# Heavy- and light-chain substitutions against UvrC

The target is excinuclease ABC subunit C (UvrC) from bacteria.

Target sequence: MYDVYILQSKTSHRYYAGSTQDLANRFDEHNRGESRSTRSGIPWVVVQVEHFETRAEAMAQEKRIKSRGIARYLAGVGKQPG

Starting antibody, each chain numbered sequentially from its own first residue: VH: QVQLQESGPGLVAPSQSLSITCTVSGFSVTSYEDNWVRQPPGKGLEWLGMIAFSGFIAYNSALKSRLSISKDNSKSQVFLKMNSLHTDDTARYYCARRVLVGMVYWGQGTTLTVSS VL: DIVLTQSPASLSASVGETVTITCRASGNKPYLIAWYQQKQGKSPQLLVYSAFSLADGVPSRFSGSGSGTQYSLKINSLQPEDFGSYYCQHDLGRPRTFGGGTKLEIK

This is the structural model for those sequences.
């Protein structure tokens, strides 16, 4: 089981996307400063989580989110046709 | 506007099975997770399980052997099945849609009574 | 499975008072805690997600706080519409456990 997650920095308001098998641990690692890519944006909050059975599915979704642009992807989540 | 509506049998005898349908309307879906939650009379909320947009399914571990969740995307429906009913399964059953983080949309719930 | 212990189980308070409800997780890692309000005879409604963030339309008198295994919902200057039941939930894990609830009654 794999999670694709999106974080938002409370200090810079920038987004970060990743995938993991243990989101609780990975989120804690980010906020402890253990990942260079997110260190400057601490503290982070989780703003989206998506669940997948396989690593291949999760990696494909992470790529789709990053390719679309994280902010643009989030703006599309939950939108309703008028 | 997003709407969730549960429909179920109302009254079922012990040892039989429950089937409840959640119909979702007014939502153009990119990512979501549908959850089943029940509430026995006068008691708290109990999470039963979920099905994600991807098809990933998870269950309450204490109830897993009796539960089955499925969906039909062409009808915008999510299904809960529970086997081997006991009187303790008497509750109001809700479906709720998680969008981003948190269960933002809830149905009004449907009551199941398990009685002889 | 994670267990969420809410306290108090019930609470009486007057309009205008400030109350705090707590939620303690059995694990030892930070969690995404969501808070829900349920008025009598109604479906639950999301108040707080990711421990700190207010859901759309929720008044600023509500606030979430906490870290590690201890989380709180604070309601400043209670209004008549705030009475009902409150539930915390572990919104990230499997299972997505609810706390036992706190019933907030008018004094």
């Amino acid at each position: 089981m794999y999670d694709v997650y999106i974080l938002q920095s409370k200090t810079s308001h920038r987004y970060y996307a990743g995938s993991t098998q243990d989101l609780a641990n990975r989120f804690d690692e980010h906020n402890r400063g253990e990942s260079r890519s997110t260190r400057s944006g601490i503290p982070w909050v989780v703003v989206q989580v998506e669940h997948f059975e396989t690593r291949a599915e999760a990696m494909a979704q992470e790529k789709r989110i990053k390719s679309r642009g994280i902010a643009r992807y989030l703006a599309g989540v939950g939108k309703q046709p008028g | 506007q997003v709407q969730l509506q549960e429909s179920g049998p109302g009254l079922v005898a012990p040892s039989q099975s429950l089937s409840i349908t959640c119909t979702v309307s007014g939502f153009s879906v990119t990512s979501y997770e549908d959850n089943w939650v029940r509430q026995p009379p006068g008691k708290g909320l109990e999470w039963l399980g979920m099905i994600a947009f991807s098809g990933f399914i998870a269950y309450n571990s204490a109830l897993k052997s009796r539960l089955s969740i499925s969906k039909d995307n062409s009808k915008s429906q999510v299904f809960l099945k529970m086997n081997s009913l006991h009187t303790d399964d008497t509750a109001r059953y809700y479906c709720a849609r998680r969008v981003l983080v948190g269960m933002v949309y809830w149905g009004q719930g449907t009551t199941l009574t398990v009685s002889s | 499975d994670i267990v969420l212990t809410q306290s108090p189980a019930s609470l009486s308070a007057s309009v205008g008072e400030t109350v705090t409800i707590t939620c303690r997780a059995s694990g030892n890692k930070p969690y995404l805690i969501a808070w829900y309000q349920q008025k009598q005879g109604k479906s639950p409604q999301l108040l707080v997600y990711s421990a700190f963030s207010l859901a759309d339309g929720v008044p600023s008198r509500f606030s979430g706080s906490g870290s590690g295994t201890q989380y709180s919902l604070k309601i400043n200057s209670l209004q008549p519409e705030d009475f009902g039941s409150y539930y915390c939930q572990h919104d990230l894990g499997r299972p997505r456990t609810f706390g036992g609830g706190t019933k907030l009654e008018i004094k």

Every structure here is modelled, and every statement about binding rests on computed interface scores, not on experiment.

## Trial 1: heavy F27L, F56L and V101F

Three heavy-chain substitutions are made together. In the parent, F27 packs against the target's G78 and Q80, F56 covers M1, H51, F52 and E53, and V101 sits on V47 and Q48. Affinity is predicted to fall far below the parent's, so the parent stands. The variant's modelled placement is too uncertain for its contacts to be read. All three new side chains are still hydrophobic, so size or shape may matter more than polarity, but the trial cannot say at which position.

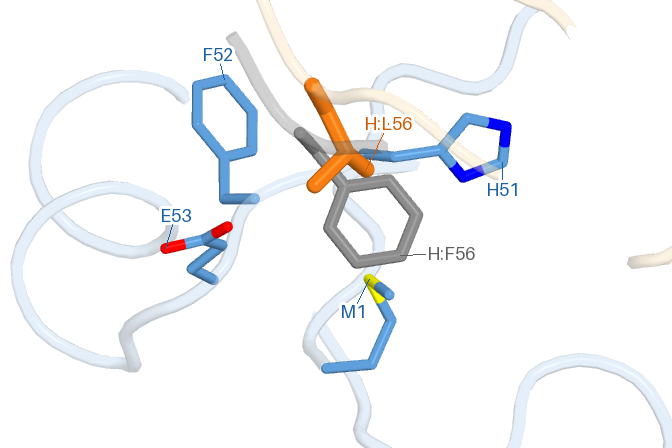
Heavy F56L, with the old side chain in gray, the new one in orange and the target's M1, H51, F52 and E53 in blue. Here and below, any dashes link polar atoms that lie close in one sampled model; a bond that most other predictions lack is treated as absent in the text.

## Trial 2: heavy F27Q, M50Y and L100H

F27 again changes, now to a polar side chain. M50, which packs on the target's H51, becomes tyrosine, and L100, which packs on V77, becomes histidine. Scoring places this variant below the parent in predicted binding, and the parent is kept. No reliable arrangement of the new residues emerges. Polar groups replacing hydrophobic ones at 27 and 100 are a plausible cost, though neither is tested alone.

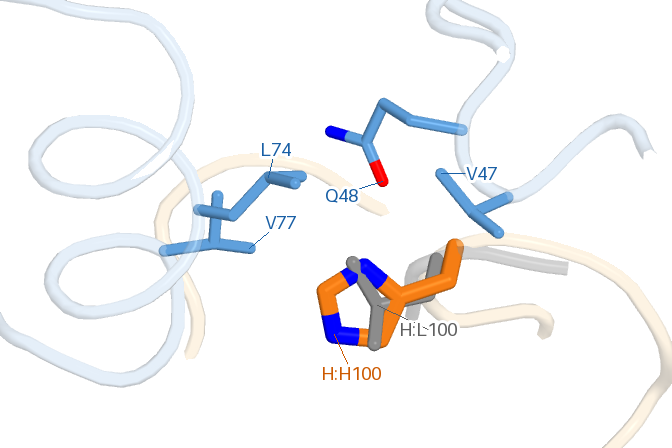
Heavy L100H, near the target's V47, Q48, L74 and V77.

## Trial 3: heavy F27W and F56P, light F52Y

Heavy F27 and F56 keep their parent contacts with G78 and Q80 and with M1, H51, F52 and E53. Light F52 only grazes the target's K10. This is probably a neutral change, and the parent is retained. W27 now lightly touches V77, P56 holds all four of F56's contacts, and light Y52 packs on V45. Heavy V99 loses its packing on V77, which may offset the gains. Proline's success in covering the same residues suggests that position 56 does not strictly need an aromatic ring.

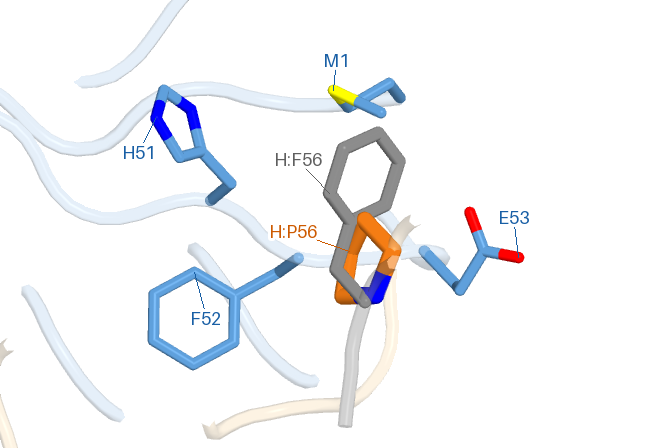
Heavy F56P, beside the target's M1, H51, F52 and E53.

## Trial 4: heavy T30N and V101K, light L92K

Heavy T30 has no steady contact in the parent. Heavy V101 packs on the target's V47 and Q48, and light L92 on L23 and V49. Given these substitutions, the model would expect binding that is greatly diminished, and the parent stands. The new contacts cannot be read with confidence. The likeliest cost is that two lysines bring positive charge to places where hydrophobic side chains met hydrophobic neighbors.

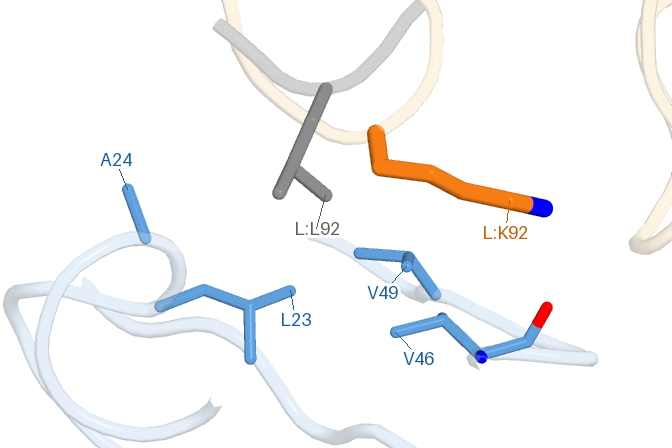
Light L92K, laid onto the earlier design's pose, with the target's L23, A24, V46 and V49.

## Trial 5: heavy L100I, light K29R and L92S

Heavy L100 packs on the target's V77, light K29 brushes A24 and N25, and light L92 packs on L23 and V49. By the model's reckoning, the triple variant is a much weaker binder than the parent, which is kept. Its pose is not dependable enough to show what replaces those contacts. L100I and K29R are chemically mild, so the size of the predicted loss has no clear explanation.

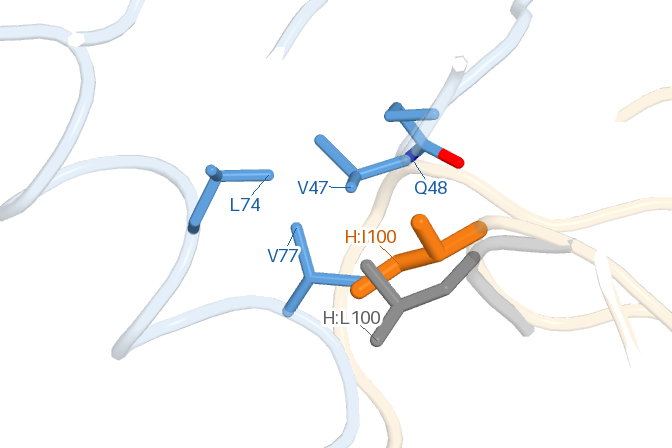
Heavy L100I, laid onto the earlier design's pose, with the target's V47, Q48, L74 and V77.

## Trial 6: heavy G26L, S54D and L100I

G26 lightly touches the target's Q80. S54 hydrogen-bonds to the backbone of H51 and packs on F52, and L100 packs on V77. Predicted affinity drops far below that of the parent, which remains in place. The model again gives no trustworthy view of the altered contacts. D54 may be costly because it brings negative charge toward a strand that already carries E50 and E53, but the other two substitutions could also contribute.

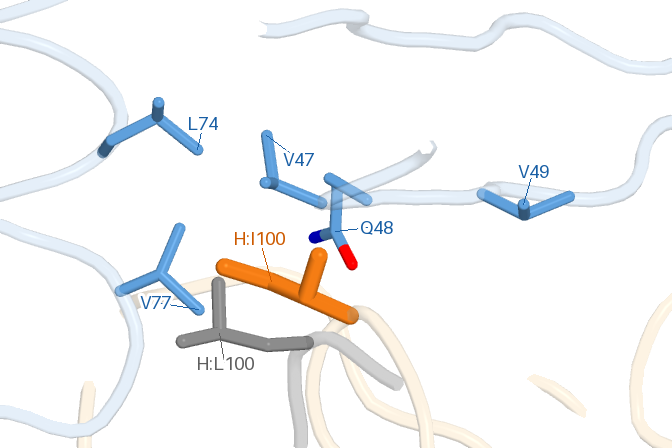
Heavy L100I, laid onto the earlier design's pose, with the target's V47, Q48, V49, L74 and V77.

## Trial 7: light P30Y and R96Y

In the parent, P30 packs on the target's D28, and R96 hydrogen-bonds to H51. Scoring places the double variant level with the parent in predicted binding, so the parent is retained. Y30 reaches F27 and N31 as well as D28, while Y96 keeps the hydrogen bond to H51. Heavy V99 loses V77. The wider aromatic contact may simply be balanced by losses elsewhere.

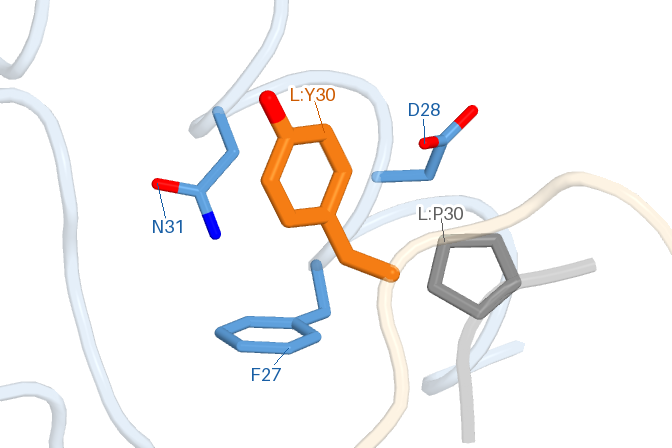
Light P30Y, beside the target's F27, D28 and N31.

## Trial 8: heavy T30M, M50N and L100T

T30 makes no steady contact, M50 packs on the target's H51, and L100 packs on V77. This is probably a much worse binder, and the parent stands. The modelled interface is too unsettled to assign new contacts. M50N and L100T both put polar groups where hydrophobic ones were, a plausible shared cost.

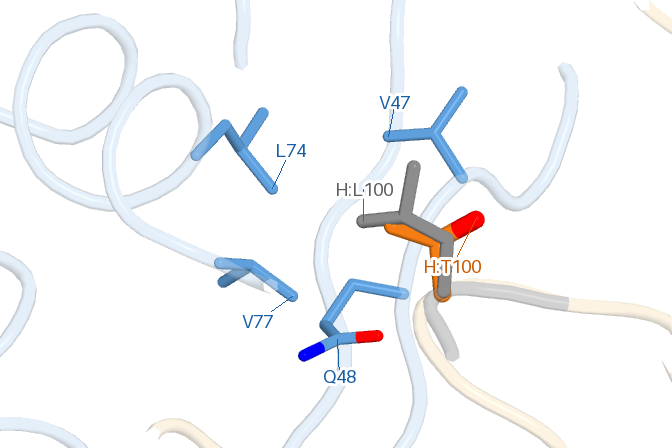
Heavy L100T, near the target's V47, Q48, L74 and V77.

## Trial 9: heavy S54N, light S53E and L92T

Heavy S54 hydrogen-bonds to the backbone of the target's H51 and packs on F52. Light S53 has no steady contact, and light L92 packs on L23 and V49. Given these substitutions, the model would expect improved binding, and all three carry forward into a new parent. N54 keeps the backbone hydrogen bond but not the F52 packing. T92 keeps V49 alone. E53 packs on V45 and forms a salt bridge with K10, so the pairing of opposite charges is a likely contributor.

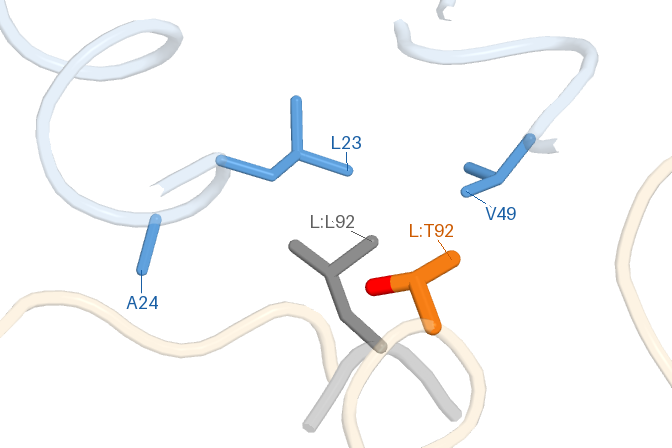
Light L92T, beside the target's L23, A24 and V49.

## Trial 10: heavy V101W, light Y49W

Heavy V101 is again replaced where it packs on the target's V47 and Q48, while light Y49 has no steady contact. By the model's reckoning, the double variant is a weaker binder than the parent, which is kept. W49 gains packing on V47, but W101 holds no steady contact and heavy V99 loses V77. Tryptophan may be too large for the space that valine fills at 101.

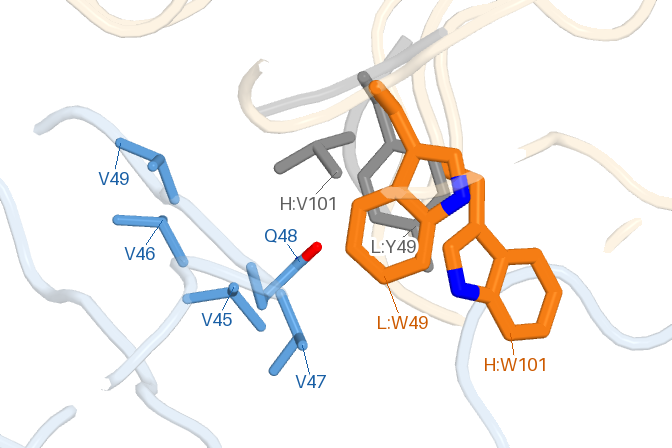
Heavy V101W and light Y49W, with the target's V45, V46, V47, Q48 and V49.

## Trial 11: heavy N54R, light K29P and L32M

Heavy N54 hydrogen-bonds to the backbone of the target's H51, light K29 has no steady contact, and light L32 packs on V46. Affinity is predicted to diminish relative to the parent, which stands. M32 still packs on V46 and P29 gains nothing. R54 lies close to the target's R64, and repulsion between like charges is a likely cost.

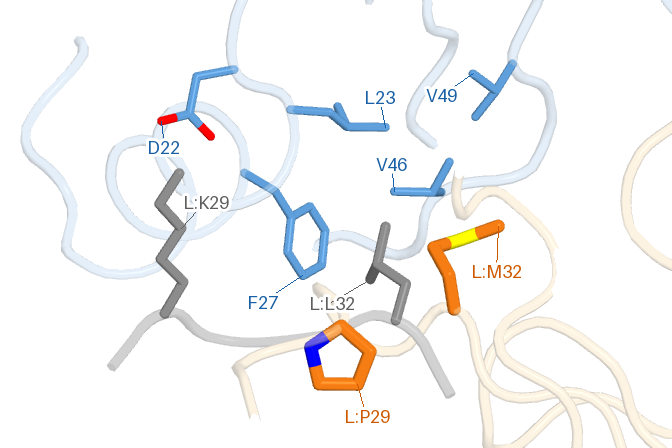
Light L32M and K29P, near the target's D22, L23, F27, V46 and V49.

## Trial 12: heavy V29S and V104E, light P30M

Heavy V29 brushes the target's G76 and Q80, heavy V104 makes no steady contact, and light P30 now only grazes A24. Scoring places this variant far below the parent in predicted binding, so the parent is retained. M30 gains packing on F27, S29 and E104 touch nothing steadily, and heavy F56 loses F52. These modest shifts do not explain so large a drop.

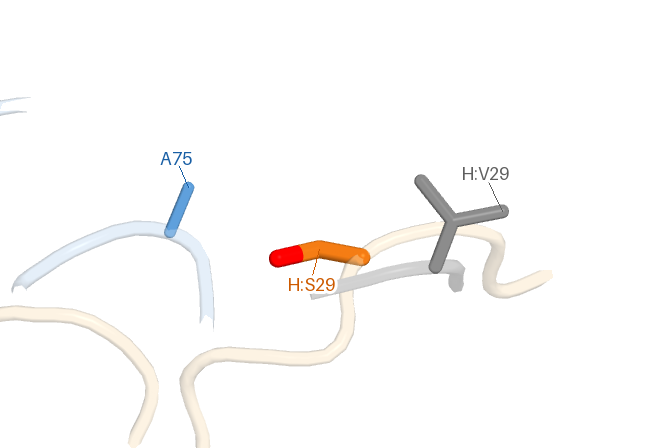
Heavy V29S, with the old binder laid onto the new pose, and the target's A75.

## Trial 13: heavy V29R, light R94A

Heavy V29 lightly touches the target's G76 and Q80. Light R94 packs on M1 and H51, hydrogen-bonds to H51 and forms a salt bridge with D3. This is probably a better binder, and both substitutions enter the new parent. R29 only brushes L74, and A94 only brushes M1. Elsewhere, heavy N54 packs on F52 and L100 on Q48, while heavy S31 and V99 lose contacts. The contacts do not explain why giving up the salt bridge should help.

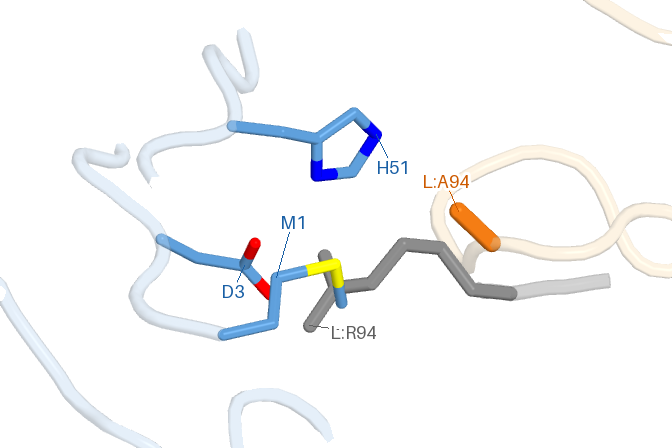
Light R94A, beside the target's M1, D3 and H51.

## Trial 14: heavy R29W and F53E

R29 brushes the target's L74, and F53 packs on E50. Given these substitutions, the model would expect binding that is greatly diminished, and the parent stands. W29 packs on G78, but E53 loses its hold on E50. Placing one acid near another is a likely penalty.

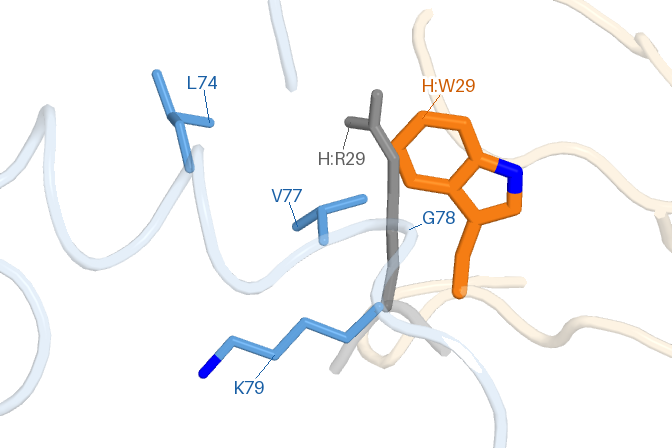
Heavy R29W, near the target's L74, V77, G78 and K79.

## Trial 15: heavy T30P and E33Q, light Y31K

Heavy T30 brushes the target's R68, Y73 and G76, heavy E33 brushes H51, and light Y31 packs on A24 and F27. By the model's reckoning, this variant is a far weaker binder than the parent, which is kept. P30 packs on V77 and Q33 hydrogen-bonds to the backbone of V49, but K31 barely reaches A24. Trading an aromatic ring for a charged chain beside hydrophobic residues may be part of the cost.

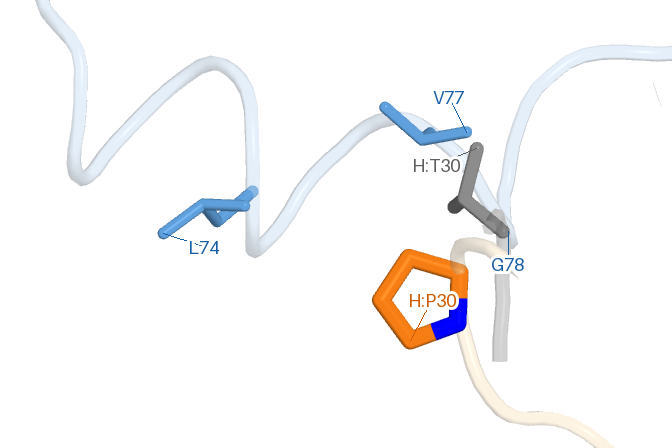
Heavy T30P, with the old binder laid onto the new pose, and the target's L74, V77 and G78.

## Trial 16: light T92L and A94R

T92 lightly touches the target's L23, V49 and H51, and A94 brushes M1. Both positions return to their starting residues. Affinity is predicted to fall below the parent's, so T92 and A94 stay. L92 packs on L23, and R94 regains its salt bridge with D3 and its hydrogen bond to H51. The visible contacts therefore do not account for the loss.

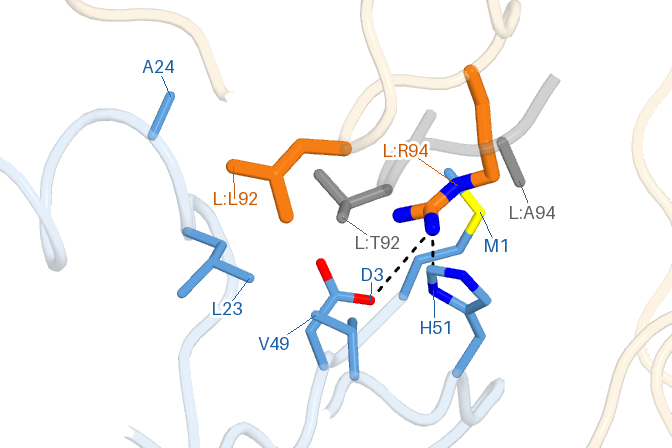
Light T92L and A94R, with the target's M1, D3, L23, A24, V49 and H51.

## Trial 17: heavy S31V, F53Y and L100G

S31 hydrogen-bonds to the target's E50 and packs on it, F53 also packs on E50, and L100 packs on Q48. Scoring places the triple variant above the parent in predicted binding, and all three substitutions carry forward. V31 packs on E50 and Y73, Y53 both packs on and hydrogen-bonds to E50, and G100 forms a backbone-to-backbone hydrogen bond with V49. Tyrosine's added hydroxyl, which lets an aromatic ring also bond to an acid, is a likely contributor.

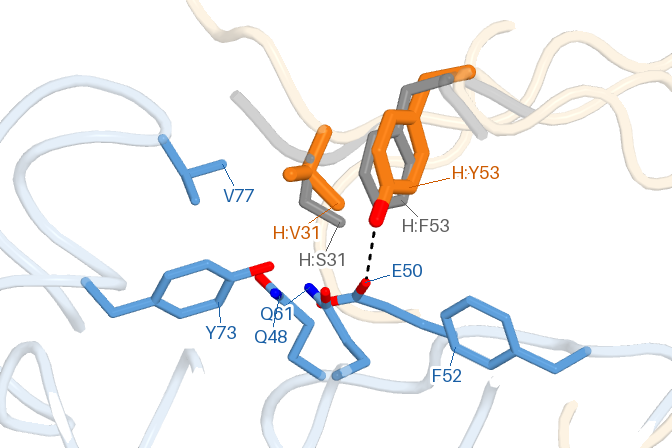
Heavy F53Y and S31V, near the target's Q48, E50, F52, Q61, Y73 and V77.

## Trial 18: heavy F56V, light F52S and P95V

Heavy F56 packs on the target's M1, H51, F52 and E53, while light F52 and P95 make no steady contact. This is probably a better binder, and all three substitutions are adopted. V56 keeps M1 and H51, while S52 and V95 remain without steady contacts. Light Y31 now packs on L23 and A24, and the backbone of light G93 hydrogen-bonds to H51. G100 loses its backbone bond to V49. The smaller valine may suffice at 56, but the gain cannot be assigned to it alone.

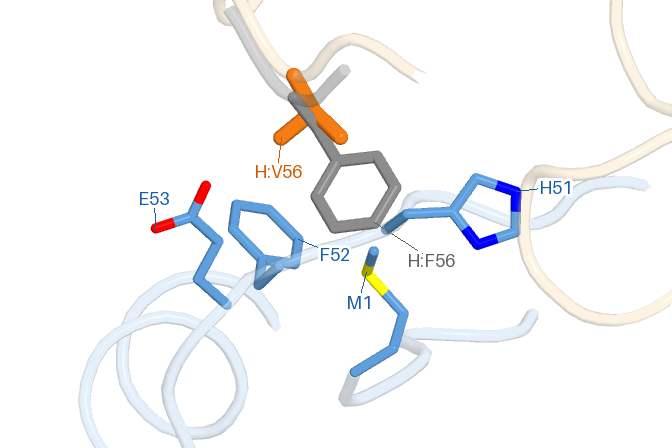
Heavy F56V, beside the target's M1, H51, F52 and E53.

## The overall best design

The variant from trial 18 is the overall best, predicted to bind far better than the starting antibody.

Final sequence: VH: QVQLQESGPGLVAPSQSLSITCTVSGFSRTVYEDNWVRQPPGKGLEWLGMIAYNGVIAYNSALKSRLSISKDNSKSQVFLKMNSLHTDDTARYYCARRVGVGMVYWGQGTTLTVSS VL: DIVLTQSPASLSASVGETVTITCRASGNKPYLIAWYQQKQGKSPQLLVYSASELADGVPSRFSGSGSGTQYSLKINSLQPEDFGSYYCQHDTGAVRTFGGGTKLEIK

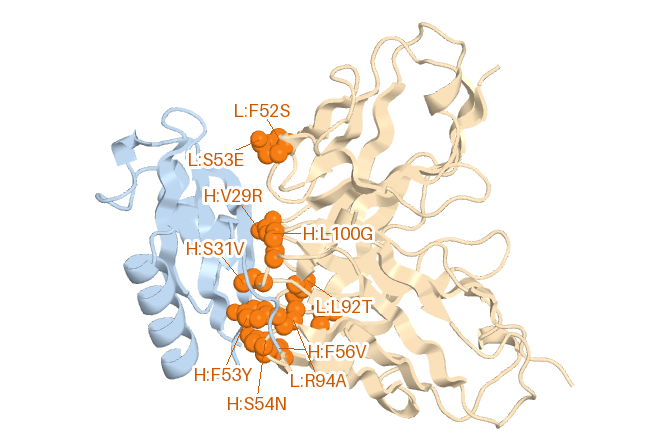
The whole final complex, with the target in pale blue, the binder in pale orange and the side chains that differ from the start as orange spheres.

## What this target wants from a binder

The predictions favor a binder that lies along the target's V45 to H51 stretch and matches each part of it. Toward E50, heavy position 53 favors an aromatic side chain that can also hydrogen-bond, with V31 packing alongside; an acid at 53 is best avoided. At heavy 54, a small polar residue, serine or asparagine, can bond to the backbone of H51, whereas the charged replacements fared poorly in company.

Valine is the safest choice at heavy 101, against V46, V47 and Q48: phenylalanine, lysine and tryptophan all came with losses. Heavy 56 is more forgiving, since phenylalanine, proline and valine all serve. Heavy 100 accepts glycine, while histidine, isoleucine and threonine appeared only in weaker variants.

On the light chain, an acid at 53 suits K10, L32 and S50 serve V46, and Y31 suits the hydrophobic patch at L23 and A24. Threonine at 92 and alanine at 94 are favored as a pair over leucine and arginine, though the contacts do not show why. At 96, arginine and tyrosine can both hydrogen-bond to H51.

Most substitutions were tried in company, so these preferences are predictions to test one position at a time.